Interface variants of an antibody Fv against a UspA domain-containing protein

The target is a UspA domain-containing protein, or one domain of it: MHKILVAVDGSEHSERAVRYLIGLIQDGGLLGGSVEVHLVNVQPLLPTRIAQDMAGDELDRYYDEKSAEDLQKAIALLQQEGIAFTIHMLQGDAASKIIAASQSLGCDSIILGSHGNGFLAGIFLGSVAAKVVQLSNIPITLVK

The starting binder is an antibody Fv: VH: QVQLQESGPGLVKPSQTLSLTCSFSGFSATSPLFEVGWIRQPSGKGLEWLAYIYADDSTSYNPSLKSRLTISKDTSKNQVSLKITSVTAADTAVYFCARINNQTFSYWGQGTLVTVSS VL: DIQMTQSTSSLSASVGDRVTITCRASQRLSGMLAWYQQKPGKAVKLLIYYADFLKSGVPSRFSGSGSGTDYTLTISSLQQEDFATYFCQQHDSLPITFGQGTKLEIK

Predicted starting complex, target first:
């Protein structure tokens, strides 16, 4: 069993990361066996002052709607190809939560886009990707 | 607000089919993240997961019961239904429906008691 | 199937006490452990998932810890509204399974 975490933020780079994974799975099992796919989405926390004025279920609804926006294309792509996956919707600092999730889930590798939402032309590597590369103790695949 | 409400027959005779309905609001049956499930609790006993239904109508069933269980959803009514065939006294329990996130039951209904008795 | 065991069926405690409830899995869970609070006549509440992630709206006096097969729920300063039954759930694999529960009662 090869456990892969795929980080998704709704950007074109994260979408290409999902397509890359699909290609690896379908190309004669290039990953060397069965694959367990974990989709991870991390929403930034709302400022404390705003969050404290919301009921708990209003806050949950806000984060659920944002996560659904980010994940919908990835979910559709994996479903179209019949690939099983588990969704993890987290809140906080993206790089920190991706690393924590990979450790908690016992992942063997992490796949993510080299850039995310808010991509700036001319930047070699997005801030989340750079932090994940710096902090990870397991293999990273960055997809351009 | 996220709300779920179970409805069921209260009393069912042995060998009949138990039909339960979960009506929900505050989240969308058309969301790609939609996932609802059923859990039961026999009196004085622990909780037992029964079934999930996902956004694409795929399902997961507890293997100990799967031959007797059918879960379905009606997106237009914001309802999920569970049927249990050939009931016995062992099926007497409080039945809950719940919304699922991260493979956990993030919001639960109040539960509905079903008694199987002749 | 992963069996979940809560060895203590009931605890007595007073308001202000620190309370710890334990849960053991029959195999490793990779931190995929949730805690719930159940009160008669009320909807069950999710408190903790991924062993130590606090559900939004849950008071900070609740915390979770553990890894592998052994997990704990801690209430740092017990309040009157915290008297309830608490149960764990593994969310690692199907079939989903629960502990039998630990009833927290007024001393």
């Amino acid at each position: 069993m090869h456990k892969i975490l795929v980080a998704v933020d709704g950007s074109e780079h994260s979408e290409r990361a999902v397509r890359y994974l699909i290609g690896l799975i379908q190309d004669g099992g290039l990953l060397g066996g069965s694959v367990e796919v974990h989709l991870v989405n991390v929403q930034p926390l709302l400022p404390t002052r705003i969050a404290q004025d919301m009921a708990g279920d209003e806050l949950d609804r806000y984060y659920d709607e944002k996560s659904a926006e980010d994940l919908q294309k990835a979910i559709a792509l994996l479903q179209q190809e019949g690939i099983a996956f588990t969704i993890h919707m987290l809140q906080g600092d993206a790089a920190s939560k991706i690393i924590a999730a990979s450790q908690s889930l016992g992942c063997d590798s992490i796949i993510l886009g080299s850039h995310g939402n808010g991509f700036l032309a001319g930047i070699f590597l997005g801030s989340v990707a750079a932090k994940v590369v710096q902090l990870s103790n397991i293999p990273i695949t960055l997809v351009k | 607000q996220v709300q779920l409400q179970e409805s069921g027959p209260g009393l069912v005779k042995p060998s009949q089919t138990l039909s339960l309905t979960c009506s929900f609001s505050g989240f969308s049956a058309t969301s790609p993240l939609f996932e609802v499930g059923w859990i039961r609790q026999p009196s004085g006993k622990g909780l037992e997961w029964l079934a999930y239904i996902y956004a694409d109508d795929s399902t997961s069933y507890n293997p100990s019961l799967k031959s007797r269980l059918t879960i379905s959803k009606d997106t237009s009514k914001n309802q999920v239904s569970l049927k249990i065939t050939s009931v016995t006294a062992a099926d007497t329990a409080v039945y809950f429906c719940a919304r699922i996130n991260n493979q956990t039951f993030s919001y639960w209904g109040q539960g509905t008691l079903v008694t199987v008795s002749s | 199937d992963i069996q979940m065991t809560q060895s203590t069926s009931s605890l007595s405690a007073s308001v202000g006490d620190r309370v710890t409830i334990t849960c053991r899995a029959s195999q490793r869970l990779s931190g995929m452990l949730a805690w719930y609070q159940q009160k008669p006549g009320k909807a069950v509440k999710l408190l903790i998932y991924y062993a130590d992630f606090l559900k939004s709206g849950v008071p900070s006096r609740f915390s979770g810890s553990g890894s592998g097969t052994d997990y704990t729920l801690t209430i740092s300063s017990l309040q009157q509204e915290d008297f309830a039954t608490y149960f764990c759930q593994q969310h690692d694999s199907l079939p989903i399974t629960f502990g039998q529960g630990t009833k927290l009662e007024i001393k």

The site spans a strand, Thr86 to Gln91, and neighbouring helices. The strand offers backbone hydrogen bonds and the nonpolar Met89 and Leu90, while Asp57, Asp60 and Asp64 form an acidic helical patch. Another part of the site brings together Lys3, Glu36, Ser104 and Leu105. Binder residues are marked VH or VL, unmarked residues belong to the target, and numbering runs sequentially along each chain. All structures and outcomes are computed, so they are plausible estimates rather than measurements.

1. The first candidate carries VL Lys55→Gln in CDR-L2, where the lysine forms a salt bridge with Asp60. It is predicted to bind far worse than the starting design, which remains the current lead. No reliable complex emerges, but a neutral amide cannot replace an ion pair, and the lost charge is a likely cause.

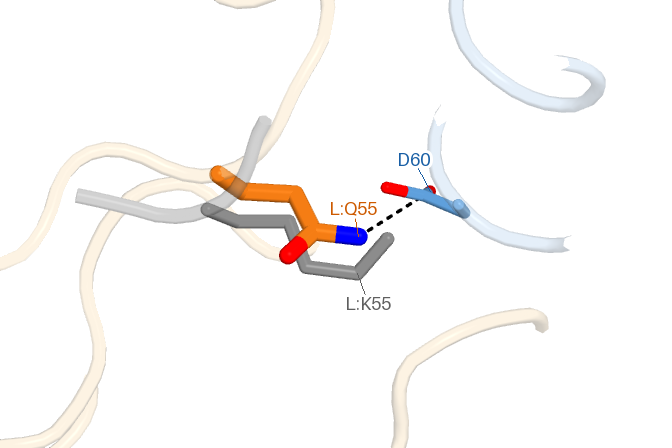
VL Lys55→Gln beside Asp60, with the old side chain in gray, the new in orange and the target in blue. Dashes in these pictures mark polar contacts in a single prediction; the text counts only contacts that most of the models share.

2. In CDR-H3, VH Gln103→Tyr replaces a residue that rests against Thr86 and hydrogen-bonds to the Ile87 backbone. Predicted binding is much worse, and the Fv's placement becomes uncertain. A rigid ring probably cannot meet the strand as the slender amide does.

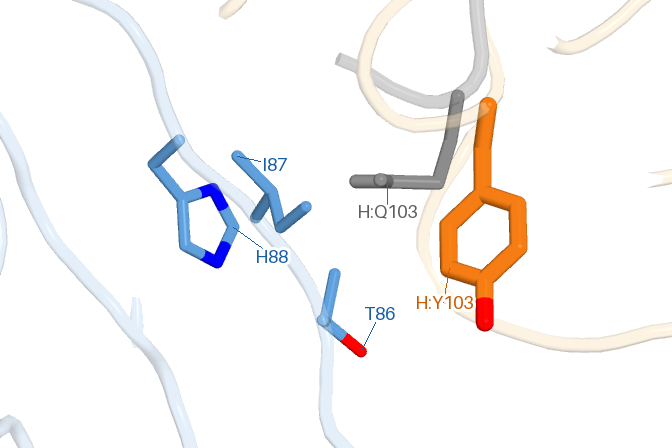
VH Gln103→Tyr, overlaid on the earlier pose, with Thr86, Ile87 and His88.

3. VL Tyr50→His alters a CDR-L2 residue that hydrogen-bonds to His88 and lies against Leu90. This candidate is predicted to bind far worse than the current lead. Its contacts cannot be trusted, though the shorter histidine may both fall short of His88 and cover less of Leu90.

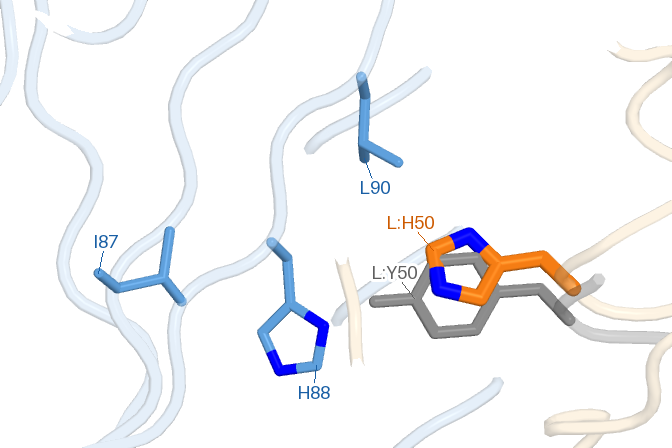
VL Tyr50→His with Ile87, His88 and Leu90.

4. VL Lys55→Arg offers Asp60 a different positive group in place of its lysine partner. Binding is predicted to be worse, although the drop is smaller than with glutamine. There is no dependable pose to inspect; the comparison suggests that charge helps here, but that lysine's shape matters too.

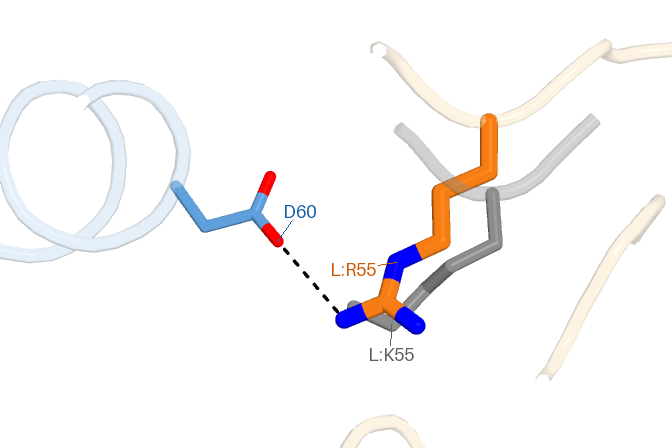
VL Lys55→Arg beside Asp60.

5. The swap VH Asn102→Phe changes the CDR-H3 residue that hydrogen-bonds to the Met89 backbone. The candidate is expected to bind much worse, and it settles into no credible arrangement on the target. Phenylalanine's side chain cannot make that bond, and its bulk may crowd the strand.

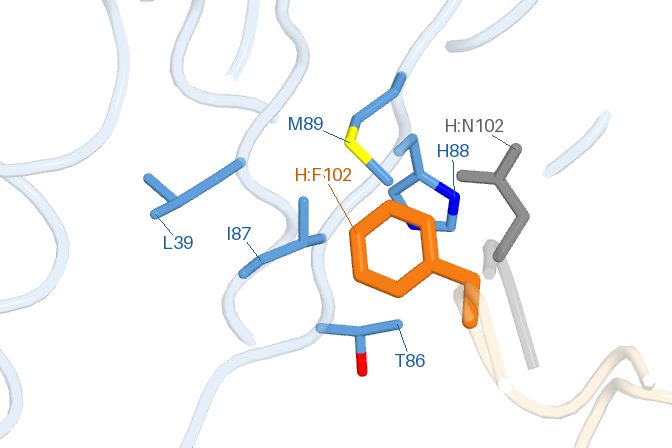
VH Asn102→Phe, overlaid on the earlier pose, with Leu39 and Thr86 to Met89.

6. One position earlier, VH Asn101→Arg replaces an asparagine that leans on Met89. This candidate is predicted to bind far better and becomes the current lead. The arginine keeps the Met89 contact and adds a salt bridge to Asp64, while VL Ser30 loses touch with Leu105. Arginine seems suited to this boundary, where a long side chain can lie along methionine and deliver its charge to the acidic helix.

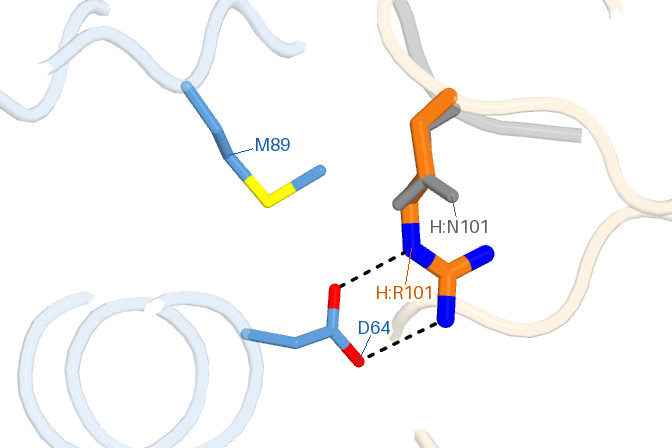
VH Asn101→Arg with Asp64 and Met89.

7. VL Phe53→Leu exchanges a CDR-L2 ring that sits against Leu90 and Lys97. Predicted binding is better, and the swap is carried forward. Leucine only grazes those residues, while nearby VL Ser56 gains contact with Gly56. The smaller side chain may let the loop settle differently, but the contacts do not clearly explain the gain.

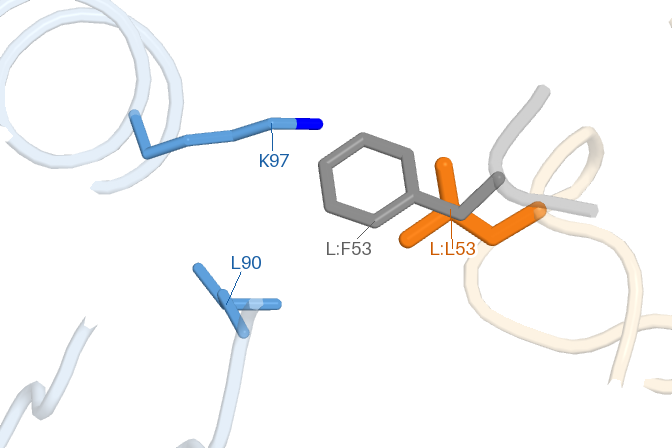
VL Phe53→Leu with Leu90 and Lys97.

8. In CDR-L1, VL Ser30→Arg replaces a serine that touches Ser104 and hydrogen-bonds to its backbone. The candidate is predicted to bind better and takes over as the current lead. Arginine forms a salt bridge with Glu36, lies along Ser104 and Leu105, and hydrogen-bonds to the Leu105 backbone. These interactions apparently outweigh the cost of approaching the positive Lys3.

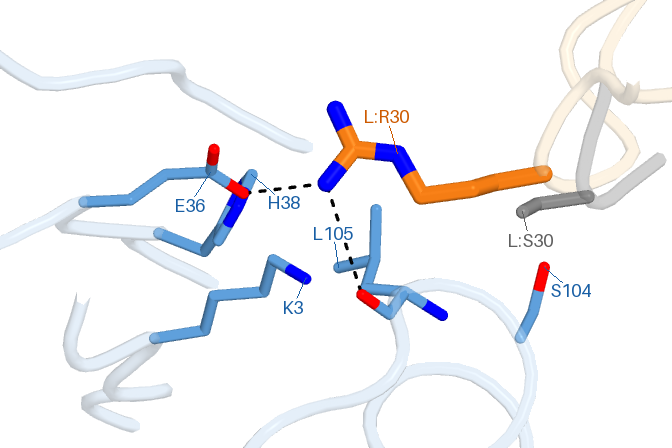
VL Ser30→Arg with Lys3, Glu36, His38, Ser104 and Leu105.

9. VH Leu33→Tyr puts an aromatic residue in CDR-H1, where leucine nestles against Ala68 and Met89. The prediction is for far worse binding. Yet tyrosine keeps those contacts, reaches Ile75 and hydrogen-bonds to Asp64, and VL Tyr49 gains a hydrogen bond to Gln91. The contacts do not account for the loss; possibly the ring strains the fit or disturbs the salt bridges at Asp64.

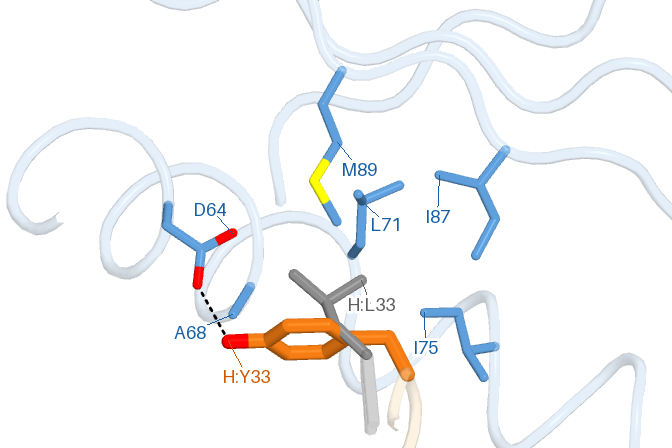
VH Leu33→Tyr with Asp64, Ala68, Ile75 and Met89.

10. VL Ser56→Arg lengthens a CDR-L2 residue that contacts Gly56 and Leu59. Predicted binding is about the same, so the current lead keeps its serine. Arginine still touches Leu59 and trades the Gly56 contact for a hydrogen bond to Gln91, seemingly an even exchange.

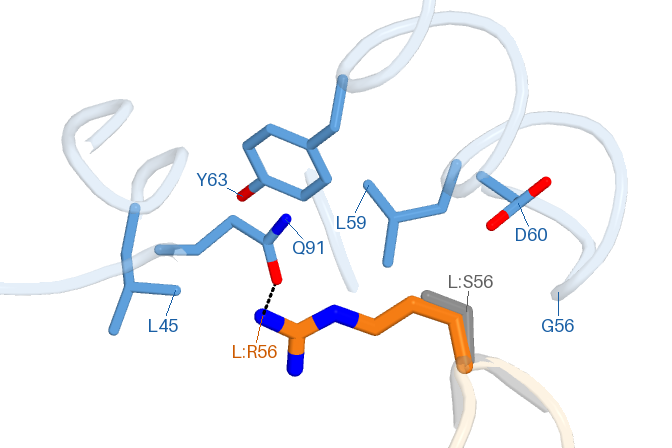
VL Ser56→Arg with Gly56, Leu59, Asp60 and Gln91.

11. VL Arg30→Lys changes the residue that pairs with Glu36 and engages Ser104 and Leu105, close to Lys3. This candidate is predicted to bind worse. Lysine still touches Leu105, but loses the salt bridge, the backbone hydrogen bond and the Ser104 contact. Because it stays near Lys3, it probably pays for its charge without the benefits of arginine's longer reach and forked tip.

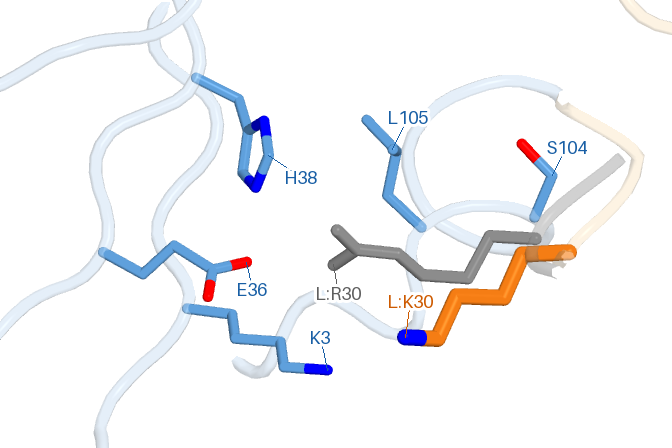
VL Arg30→Lys with Lys3, Glu36, Ser104 and Leu105.

12. VH Leu33→Ile substitutes an isomer for the leucine lying against Ala68 and Met89. Expected binding is essentially unchanged, and leucine is retained. Isoleucine meets the same residues, although VH Tyr107 loses its hydrogen bond to Asp60. Set beside the tyrosine result, this suggests that a modest aliphatic shape matters more than where it branches.

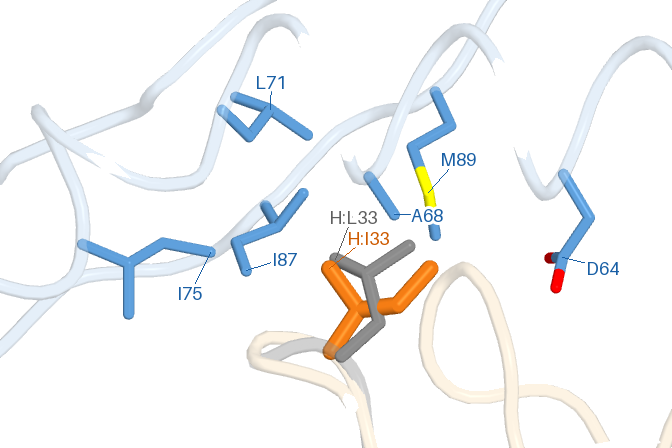
VH Leu33→Ile with Ala68, Leu71, Ile75, Ile87 and Met89.

13. VH Asn102→Asp places an acid where asparagine touches Met89 and hydrogen-bonds to its backbone. The candidate is predicted to bind far worse, with no trustworthy binding geometry. Aspartate is almost the same size, so the likely fault is its lack of a side-chain hydrogen-bond donor, its negative charge, or both.

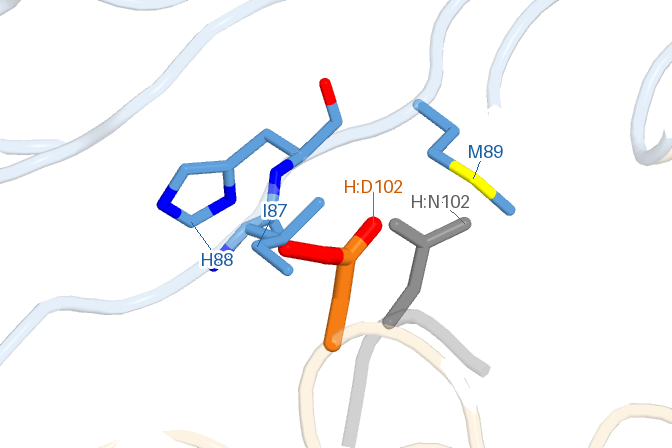
VH Asn102→Asp with Ile87, His88 and Met89.

14. VH Asn102→Tyr replaces the same partner of the Met89 backbone with a hydroxyl-bearing ring. Modelled binding is much worse, and the pose is unresolved. Tyrosine can donate a hydrogen bond, but presumably from too far out. Together with phenylalanine and aspartate, it points to a need for a compact, neutral amide.

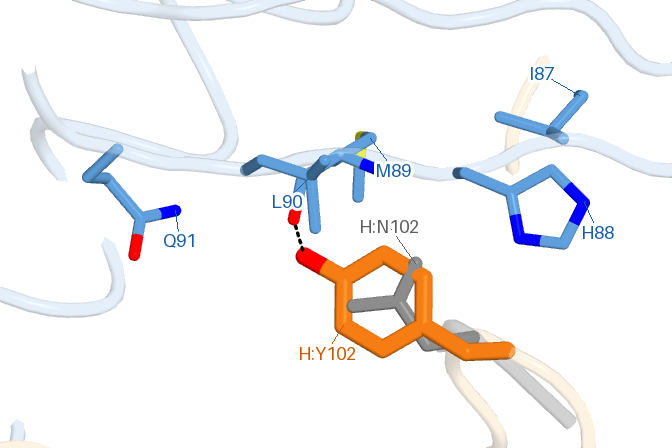
VH Asn102→Tyr with Ile87 to Gln91.

15. VL Arg30→Ile puts a nonpolar side chain in place of the arginine that bridges to Glu36 and bonds to the Leu105 backbone. It is predicted to bind far worse than the current lead. Isoleucine still rests on Ser104 and Leu105 and avoids repulsion from Lys3, but makes no polar bonds. Those bonds appear to matter more here than simply covering the surface.

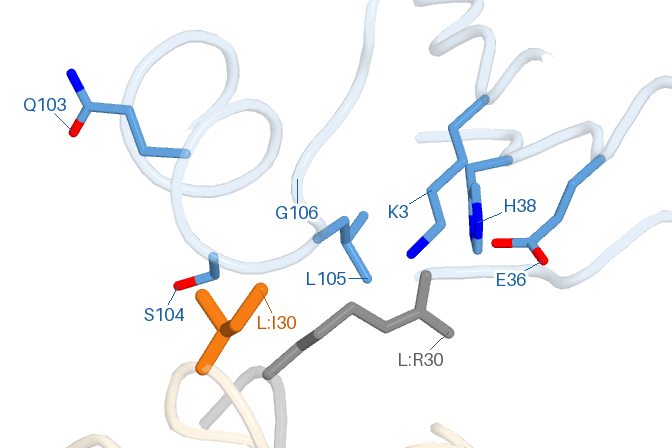
VL Arg30→Ile with Lys3, Glu36, Ser104 and Leu105.

The best design overall is candidate 8, which carries VH Asn101→Arg/VL Ser30→Arg/VL Phe53→Leu. It is predicted to bind far better than the starting Fv, and its interface is modelled with confidence.

Its sequence is: VH: QVQLQESGPGLVKPSQTLSLTCSFSGFSATSPLFEVGWIRQPSGKGLEWLAYIYADDSTSYNPSLKSRLTISKDTSKNQVSLKITSVTAADTAVYFCARIRNQTFSYWGQGTLVTVSS VL: DIQMTQSTSSLSASVGDRVTITCRASQRLRGMLAWYQQKPGKAVKLLIYYADLLKSGVPSRFSGSGSGTDYTLTISSLQQEDFATYFCQQHDSLPITFGQGTKLEIK

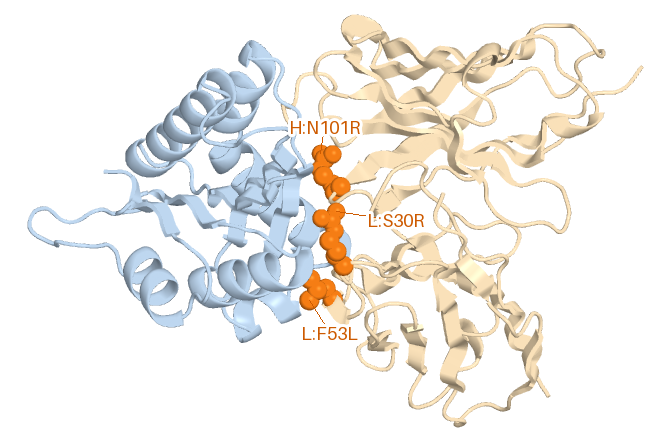
The final complex, with the target in pale blue, the binder in pale orange and the side chains that differ from the start as orange spheres.

The predictions favor a binder whose CDR-H3 engages both the strand and the acidic helix. Along the strand, they favor neutral amides, VH Asn102 and VH Gln103, bonded to the backbones of Met89 and Ile87, with VL Tyr50 covering His88 and Leu90. Facing the helix, they favor positive side chains: VH Arg101 pairs with Asp64, and VH Arg99, which is never varied, pairs with Asp60 and Asp64. VL Lys55 is preferred to glutamine or arginine in the starting design, although its salt bridge is not among the final contacts. Near Glu36 and Leu105, VL Arg30 is preferred to serine, lysine and isoleucine.

Medium aliphatic residues suit VH position 33, leucine outranks phenylalanine at VL position 53, and VL position 56 accepts serine or arginine. The predictions argue against aromatic rings at VH positions 33, 102 and 103, an acid at VH position 102, and histidine at VL position 50. They also caution against treating lysine and arginine as interchangeable, or taking added contacts as proof of a better design.